# Editing a nanobody against a molybdopterin synthase subunit

## The starting design and how it sat

The starting design was a 122-residue nanobody set against the molybdopterin synthase catalytic subunit of a Leptospiraceae bacterium. All structures and binding outcomes described here were computed, not measured.

Target sequence: MKPFETAVKNPTIYARISDQALDSGELDRFCADDDRSGGQVLFRGVVRGSADGRAVARLEYEVHEAIAVNTMRTILQEVAASSALHFAGAIHRGGVVLPGQPAVLVLTAARHRRAAYQANEAIIHRIKHEAPIWKKEVFVDGTHRWGHNCEH

Starting nanobody: QVQLQESGGGLVQAGGSLRLSCAKSGRGFSISLMGWFRQAPGKEREFVAAIIWSNGRTNYADSVKGRFTILRDKGMNTAYLQMNSLEPEDTAVYYCAAKVGFRDSSAGAIFWGQGTQVTVSS

Residues are numbered sequentially along each chain, not by an antibody scheme.

The binder surrounded the target's Trp134 with Leu33 of CDR1, Phe37 of the framework, and Ala97, Lys99 and Ile110 of CDR3. From CDR2, Ile52, Arg57 and Asn59 met the target's helical residues Glu130, Glu78 and Ile67, respectively. The framework also laid Phe47 against target His64 and Ile67, and Trp112 against target Trp146. Each round edited the running best, initially this design, and was compared with it.

## Round 1: I52K

The CDR2 edit I52K was predicted to weaken binding. Ile52 had rested against target Glu130, but the lysine variant could not be placed reliably. Although lysine beside glutamate looks attractive, a flexible, charged side chain may have been a poor substitute for compact nonpolar packing. Ile52 stayed.

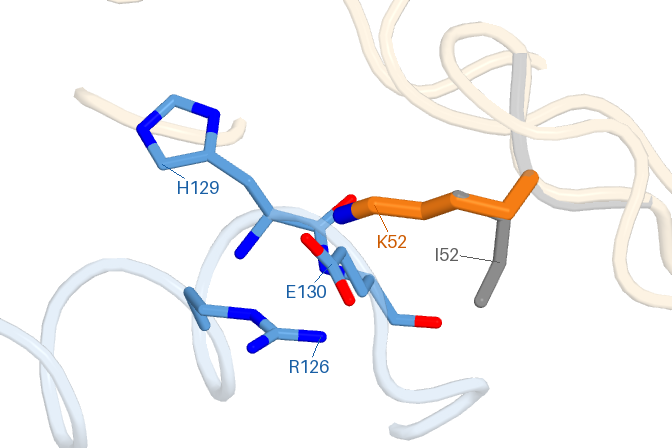
I52K is laid onto the earlier pose near target Arg126, His129 and Glu130, with the old side chain gray, the new one orange and target residues blue. The close-ups each come from a single predicted structure, whose polar contacts are dashed; the text follows the consensus of the predictions, so the two can differ.

## Round 2: N59I

Predicted binding was weaker with N59I, in CDR2, and the edit was dropped. Asn59 had lain against target Ile67, whereas the variant had no dependable pose. Isoleucine branches close to the backbone, so its shape may have fitted badly despite the hydrophobic neighbour.

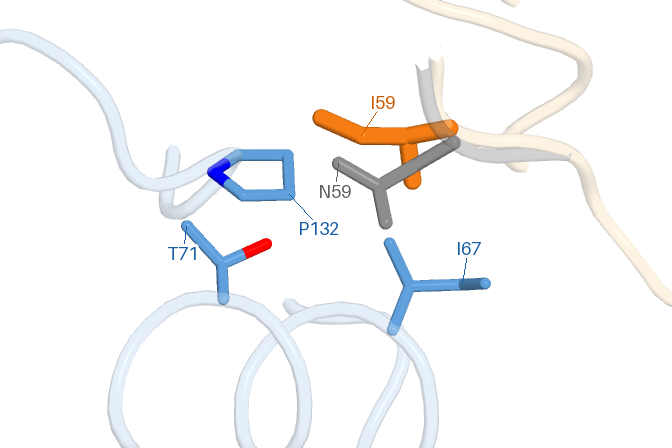
N59I is overlaid on the earlier pose, with target Ile67, Thr71 and Pro132.

## Round 3: K99F

K99F, in CDR3, was expected to hurt and was not kept. Lys99 had hydrogen-bonded to the target backbone at Lys128, Ala131 and Ile133 while lying against His129 and Trp134. The variant's placement was uncertain. A phenylalanine side chain cannot donate hydrogen bonds to backbone carbonyls, which probably mattered here.

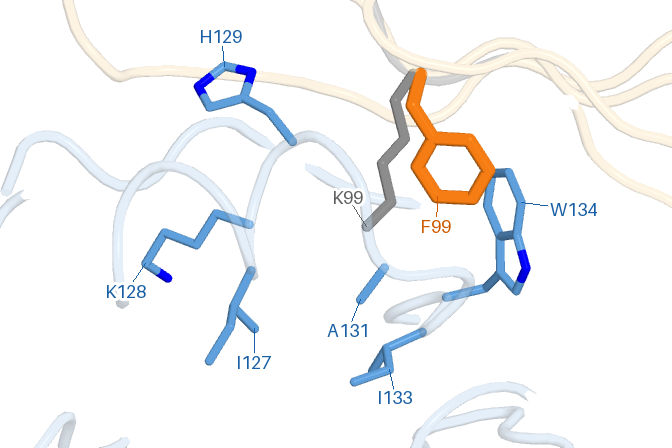
K99F is shown on the earlier pose among target Ile127, Lys128, His129, Ala131, Ile133 and Trp134.

## Round 4: I52V and R57D

With I52V and R57D together in CDR2, the modelled interface improved greatly. Arg57 had formed a salt bridge with target Glu78 but also sat near the like charge of target Arg126. In a shifted pose, Asp57 lay against target Ile67 and hydrogen-bonded to Asn70, while binder position 52 moved from target Glu130 to Pro132.

Binder Glu44 gained a salt bridge to target Lys136, and binder Ser32 and Phe37 picked up target Glu130 and Trp146, respectively. Binder Leu33 left target Glu130, and binder Phe47 left target Ile67. Relief of charge repulsion may have allowed this reseating, though the round did not separate the edits. Both entered the running best.

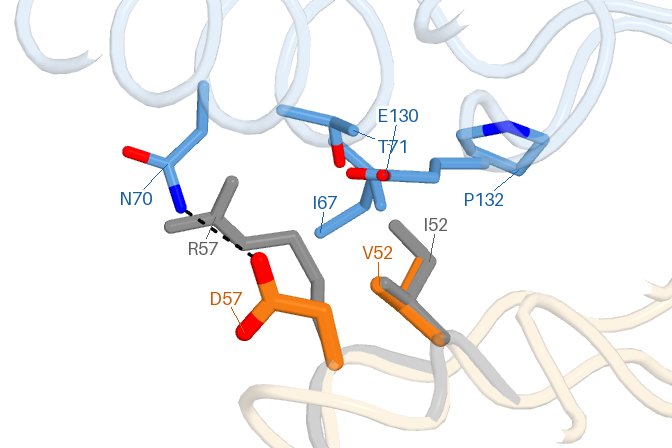
R57D and I52V are shown with the old binder laid onto the new pose, beside target Ile67, Asn70, Thr71, Glu130 and Pro132.

## Round 5: A109G and I110E

The CDR3 pair A109G and I110E was predicted to weaken binding sharply. Ala109 had grazed target His148 and Asn149, and Ile110 had leaned on target Trp134. No reliable pose emerged afterwards. A looser loop, a charge beside the aromatic ring, or both could have been responsible. Neither edit was kept.

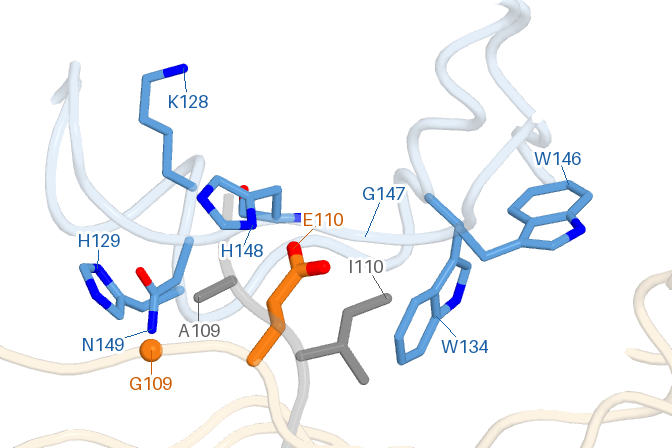
I110E and A109G appear with target Lys128, His129, Trp134, Trp146, Gly147, His148 and Asn149.

## Round 6: K99W

Predicted binding was much weaker after K99W. In the running best, Lys99 bonded to the backbone of target Lys128 and Ile133 and touched His129 and Trp134. The variant could not be positioned with confidence and was discarded. Like phenylalanine, tryptophan apparently could not replace a slender chain ending in a charged hydrogen-bond donor.

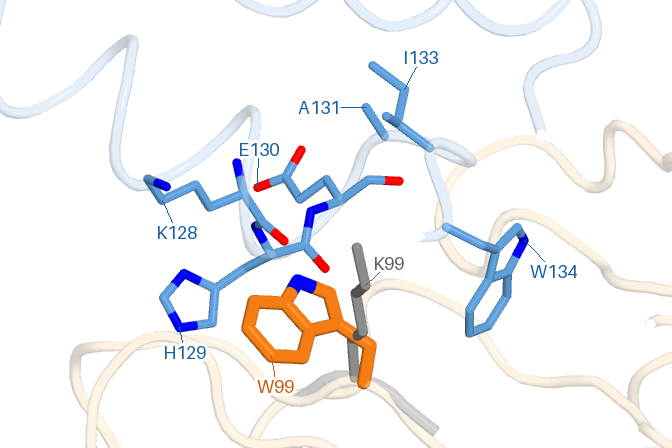
K99W is laid onto the earlier pose near target Lys128, His129, Glu130, Ala131, Ile133 and Trp134.

## Round 7: V52I and F111T

V52I with F111T left predicted binding about the same, so the running best stood. Ile52 kept valine's contact with target Pro132 and added Ile67, while CDR3 position 111 had no consistent target partner in either form. Binder Phe102 and Ile110 also gained contacts with target His125 and Gly147, respectively, to no net benefit. Since isoleucine returned without evident cost, R57D probably drove the gain in round 4, although F111T clouds that comparison.

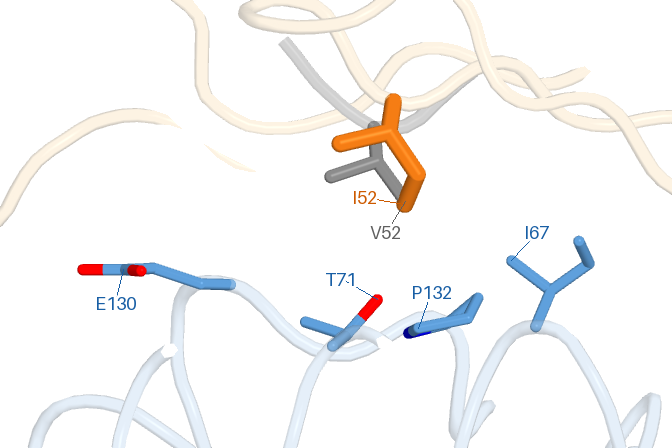
V52I appears beside target Ile67, Thr71, Glu130 and Pro132.

## Round 8: N55M and K99Y

Combining N55M and K99Y was expected to hurt badly, and both were dropped. Asn55, in CDR2, had only brushed target Asn70, whereas Lys99 had held the target backbone. The variant lacked a trustworthy pose. Losing lysine to another aromatic residue was the likelier cause, but methionine's share was not isolated.

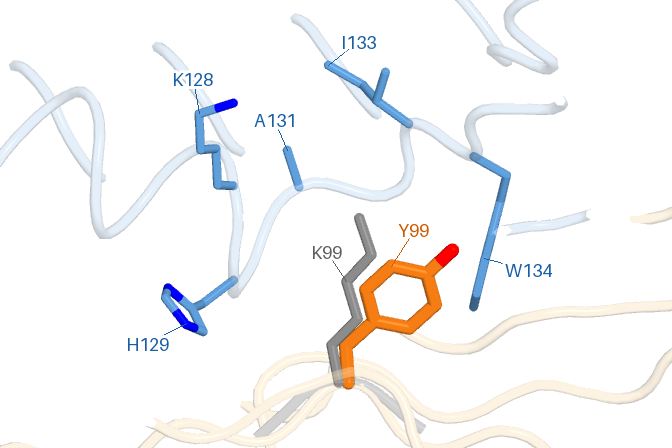
K99Y is overlaid on the earlier pose, with target Lys128, His129, Ala131, Ile133 and Trp134.

## Round 9: N55Y and I110V

The modelled interface deteriorated markedly with N55Y and I110V. Where Asn55 had skimmed target Asn70, tyrosine met Thr74 and hydrogen-bonded to Glu78. Val110 kept target Trp134, added Gly147, and formed backbone-to-backbone hydrogen bonds with His148 and Asn149. Binder Trp112 gained a bond to the backbone of target Trp146.

However, binder Arg45 lost its backbone hydrogen bond to target Trp146, and binder Glu44 lost its packing against target His144. These framework losses may have outweighed the gains, but the contacts give no clear explanation. Neither edit was carried forward.

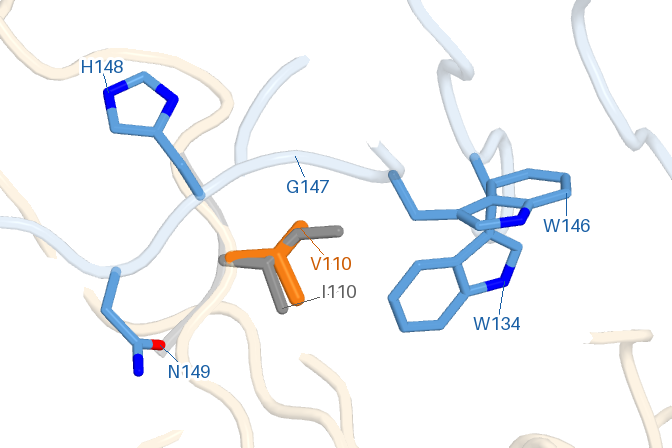
I110V appears with target Trp134, Trp146, Gly147, His148 and Asn149.

## Round 10: V52T and D57R

V52T and D57R were predicted to weaken binding greatly and were rejected. Val52 had rested on target Pro132, and Asp57 had engaged target Ile67 and Asn70. The variant had no convincing placement. Arginine may have restored the repulsion with target Arg126, and threonine's hydroxyl may have suited the proline ring poorly.

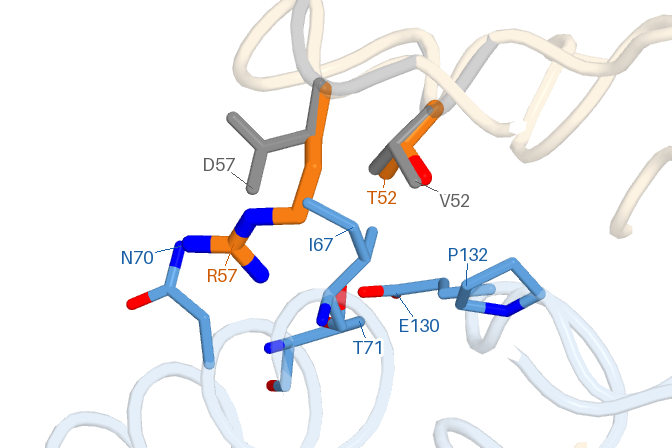
D57R and V52T are laid onto the earlier pose near target Ile67, Asn70, Thr71, Glu130 and Pro132.

## Round 11: V100G and I110E

Predicted binding was far weaker with V100G and I110E in CDR3. Val100 had made glancing contact with target His129, and Ile110 had sat against target Trp134. The new pose was unreliable, and both edits were dropped. I110E recurred from round 5, which made it a suspect, but each time a new glycine could also have loosened the loop.

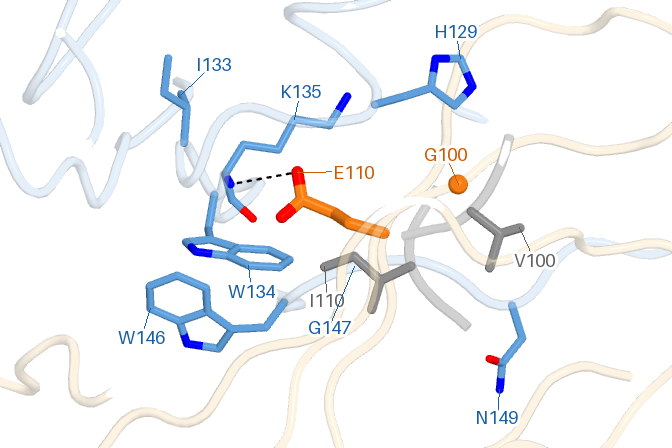
I110E and V100G appear with target His129, Ile133, Trp134, Lys135, Trp146, Gly147 and Asn149.

## Round 12: A97G

A97G, at the base of CDR3, was expected to hurt. Alanine had pressed against target Trp134, which glycine scarcely reached, and binder Asp57 lost its packing with target Ile67. The methyl group probably filled a small space beside the ring or steadied the backbone. Ala97 stayed.

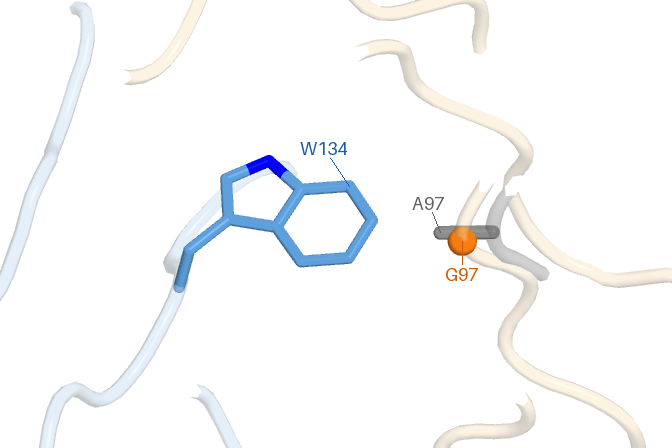
A97G is shown beside target Trp134.

## Round 13: S106T

The CDR3 edit S106T was predicted to strengthen binding and joined the running best. Serine had just reached target Lys128, threonine just reached target His129, and binder Lys99 lost its contact with target Trp134. These changes do not explain the gain. Threonine's branching may have restrained the loop in a useful shape.

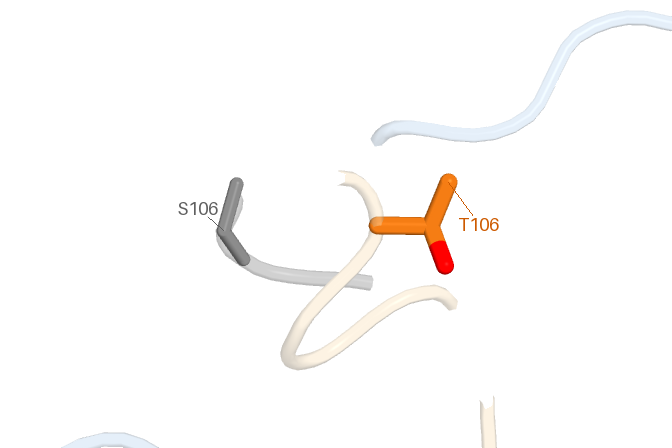
S106T is shown with the old binder laid onto the new pose and no target residue close enough to draw.

## Round 14: L33V

The modelled interface improved with L33V in CDR1, and the edit was carried forward. Valine touched target Pro132 and Trp134 just as leucine had, and binder Lys99 regained its contact with Trp134. The shorter hydrophobic side chain may have given its neighbours room to settle around the ring.

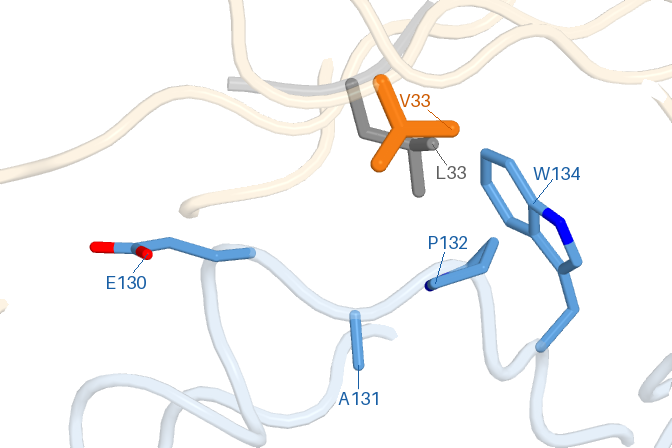
L33V appears with target Glu130, Ala131, Pro132 and Trp134.

## Round 15: V52T and T106S

Together, V52T and T106S made predicted binding much weaker, and neither was kept. Thr52 traded valine's packing on target Pro132 for marginal contact with Ile67, Thr71 and Pro132. Ser106 lost threonine's light touch on target His129. Binder Asp57 lost its hydrogen bond to target Asn70, although binder Trp112 gained one to the backbone of target Gly147. Undoing round 13 probably explained part of the loss, and a polar group at position 52 may have added to it.

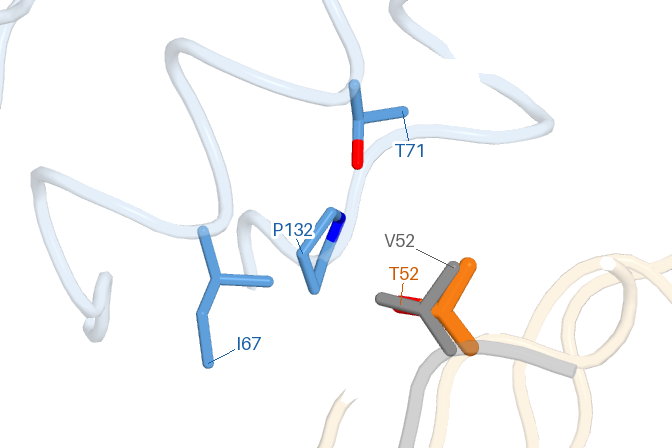
V52T is shown near target Ile67, Thr71 and Pro132.

## Round 16: I110E

On its own, I110E was predicted to weaken binding severely, so Ile110 stayed. Glutamate still lay against target Trp134 and even reached Gly147, so lost contact was not the explanation. More likely, the carboxylate paid for leaving water without finding a charged partner. This edit could therefore have sufficed for the losses in rounds 5 and 11.

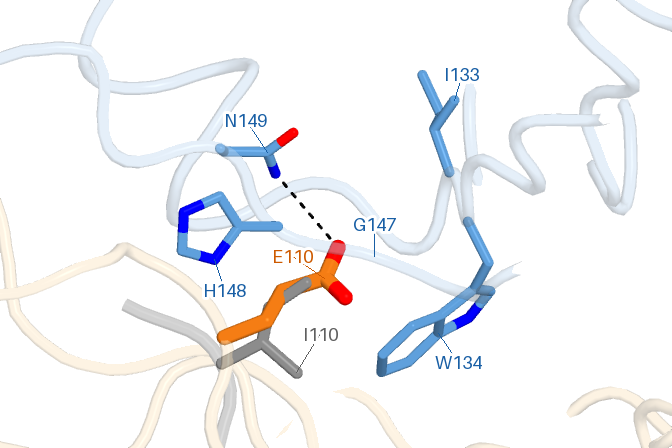
I110E appears with target Ile133, Trp134, Gly147, His148 and Asn149.

## Round 17: T58A

Predicted binding was essentially unchanged by T58A in CDR2, and the running best kept threonine. Both residues only grazed target Ile67, suggesting that this side chain contributed little.

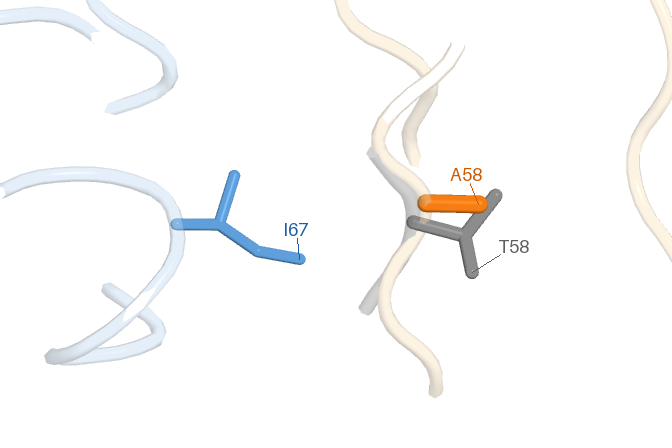
T58A is shown beside target Ile67.

## Round 18: G35F

With G35F, at the end of CDR1, the modelled interface deteriorated greatly. Gly35 had been just within reach of target Trp134, and the variant could not be seated reliably. The space left by glycine was probably needed for the target's ring, which phenylalanine would crowd. The edit was discarded.

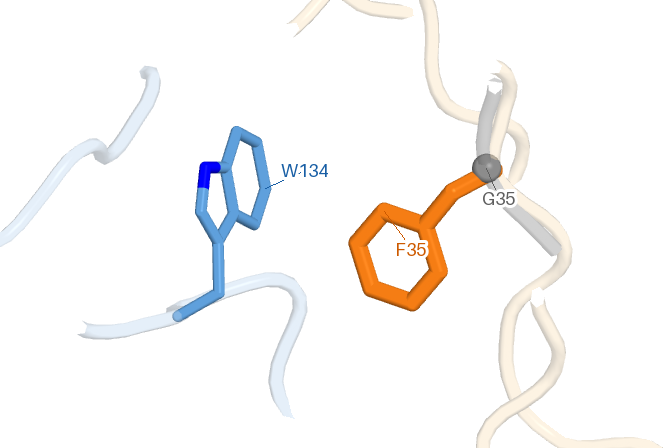
G35F is shown next to target Trp134.

## The overall best design

The overall best came from round 14 and carried L33V, I52V, R57D and S106T. Its predicted binding was far stronger than the starting design's, and its interface was modelled with confidence.

Final nanobody: QVQLQESGGGLVQAGGSLRLSCAKSGRGFSISVMGWFRQAPGKEREFVAAIVWSNGDTNYADSVKGRFTILRDKGMNTAYLQMNSLEPEDTAVYYCAAKVGFRDSTAGAIFWGQGTQVTVSS

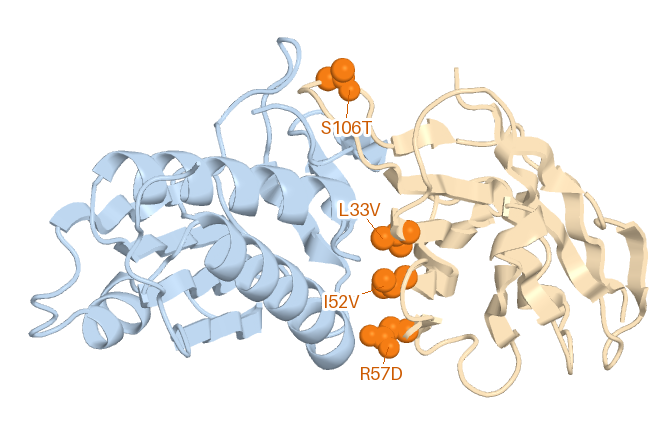
The whole final complex shows the target in pale blue, the binder in pale orange, and side chains that differ from the start as orange spheres.

## What this target wants from a binder

The predictions favored a close, largely nonpolar enclosure for target Trp134, lined by binder Val33, Phe37, Phe47, Ala50, Ala97 and Ile110. Size mattered in both directions: valine was preferred to leucine at 33, alanine to glycine at 97, and glycine to phenylalanine at 35. Beside them, Lys99 supplied hydrogen bonds to the backbone of target Lys128, Ala131 and Ile133.

In CDR2, the favored arrangement had valine or isoleucine at 52 against target Pro132, Asp57 bonding to target Asn70, and Asn59 against target His64 and Ile67. The framework extended the interface, with Glu44 pairing with target Lys136, and Arg45 and Trp112 meeting target Trp146, though these positions were never edited. Threonine was favored at binder position 106 for reasons the contacts left unclear.

The predictions argued against aromatics at binder position 99, glutamate at 110, bulk at 35, isoleucine at 59 and lysine at 52. Paired edits also cast doubt on threonine at 52 and arginine at 57. Overall, they favored side chains of suitable size and polarity over those that merely added contacts.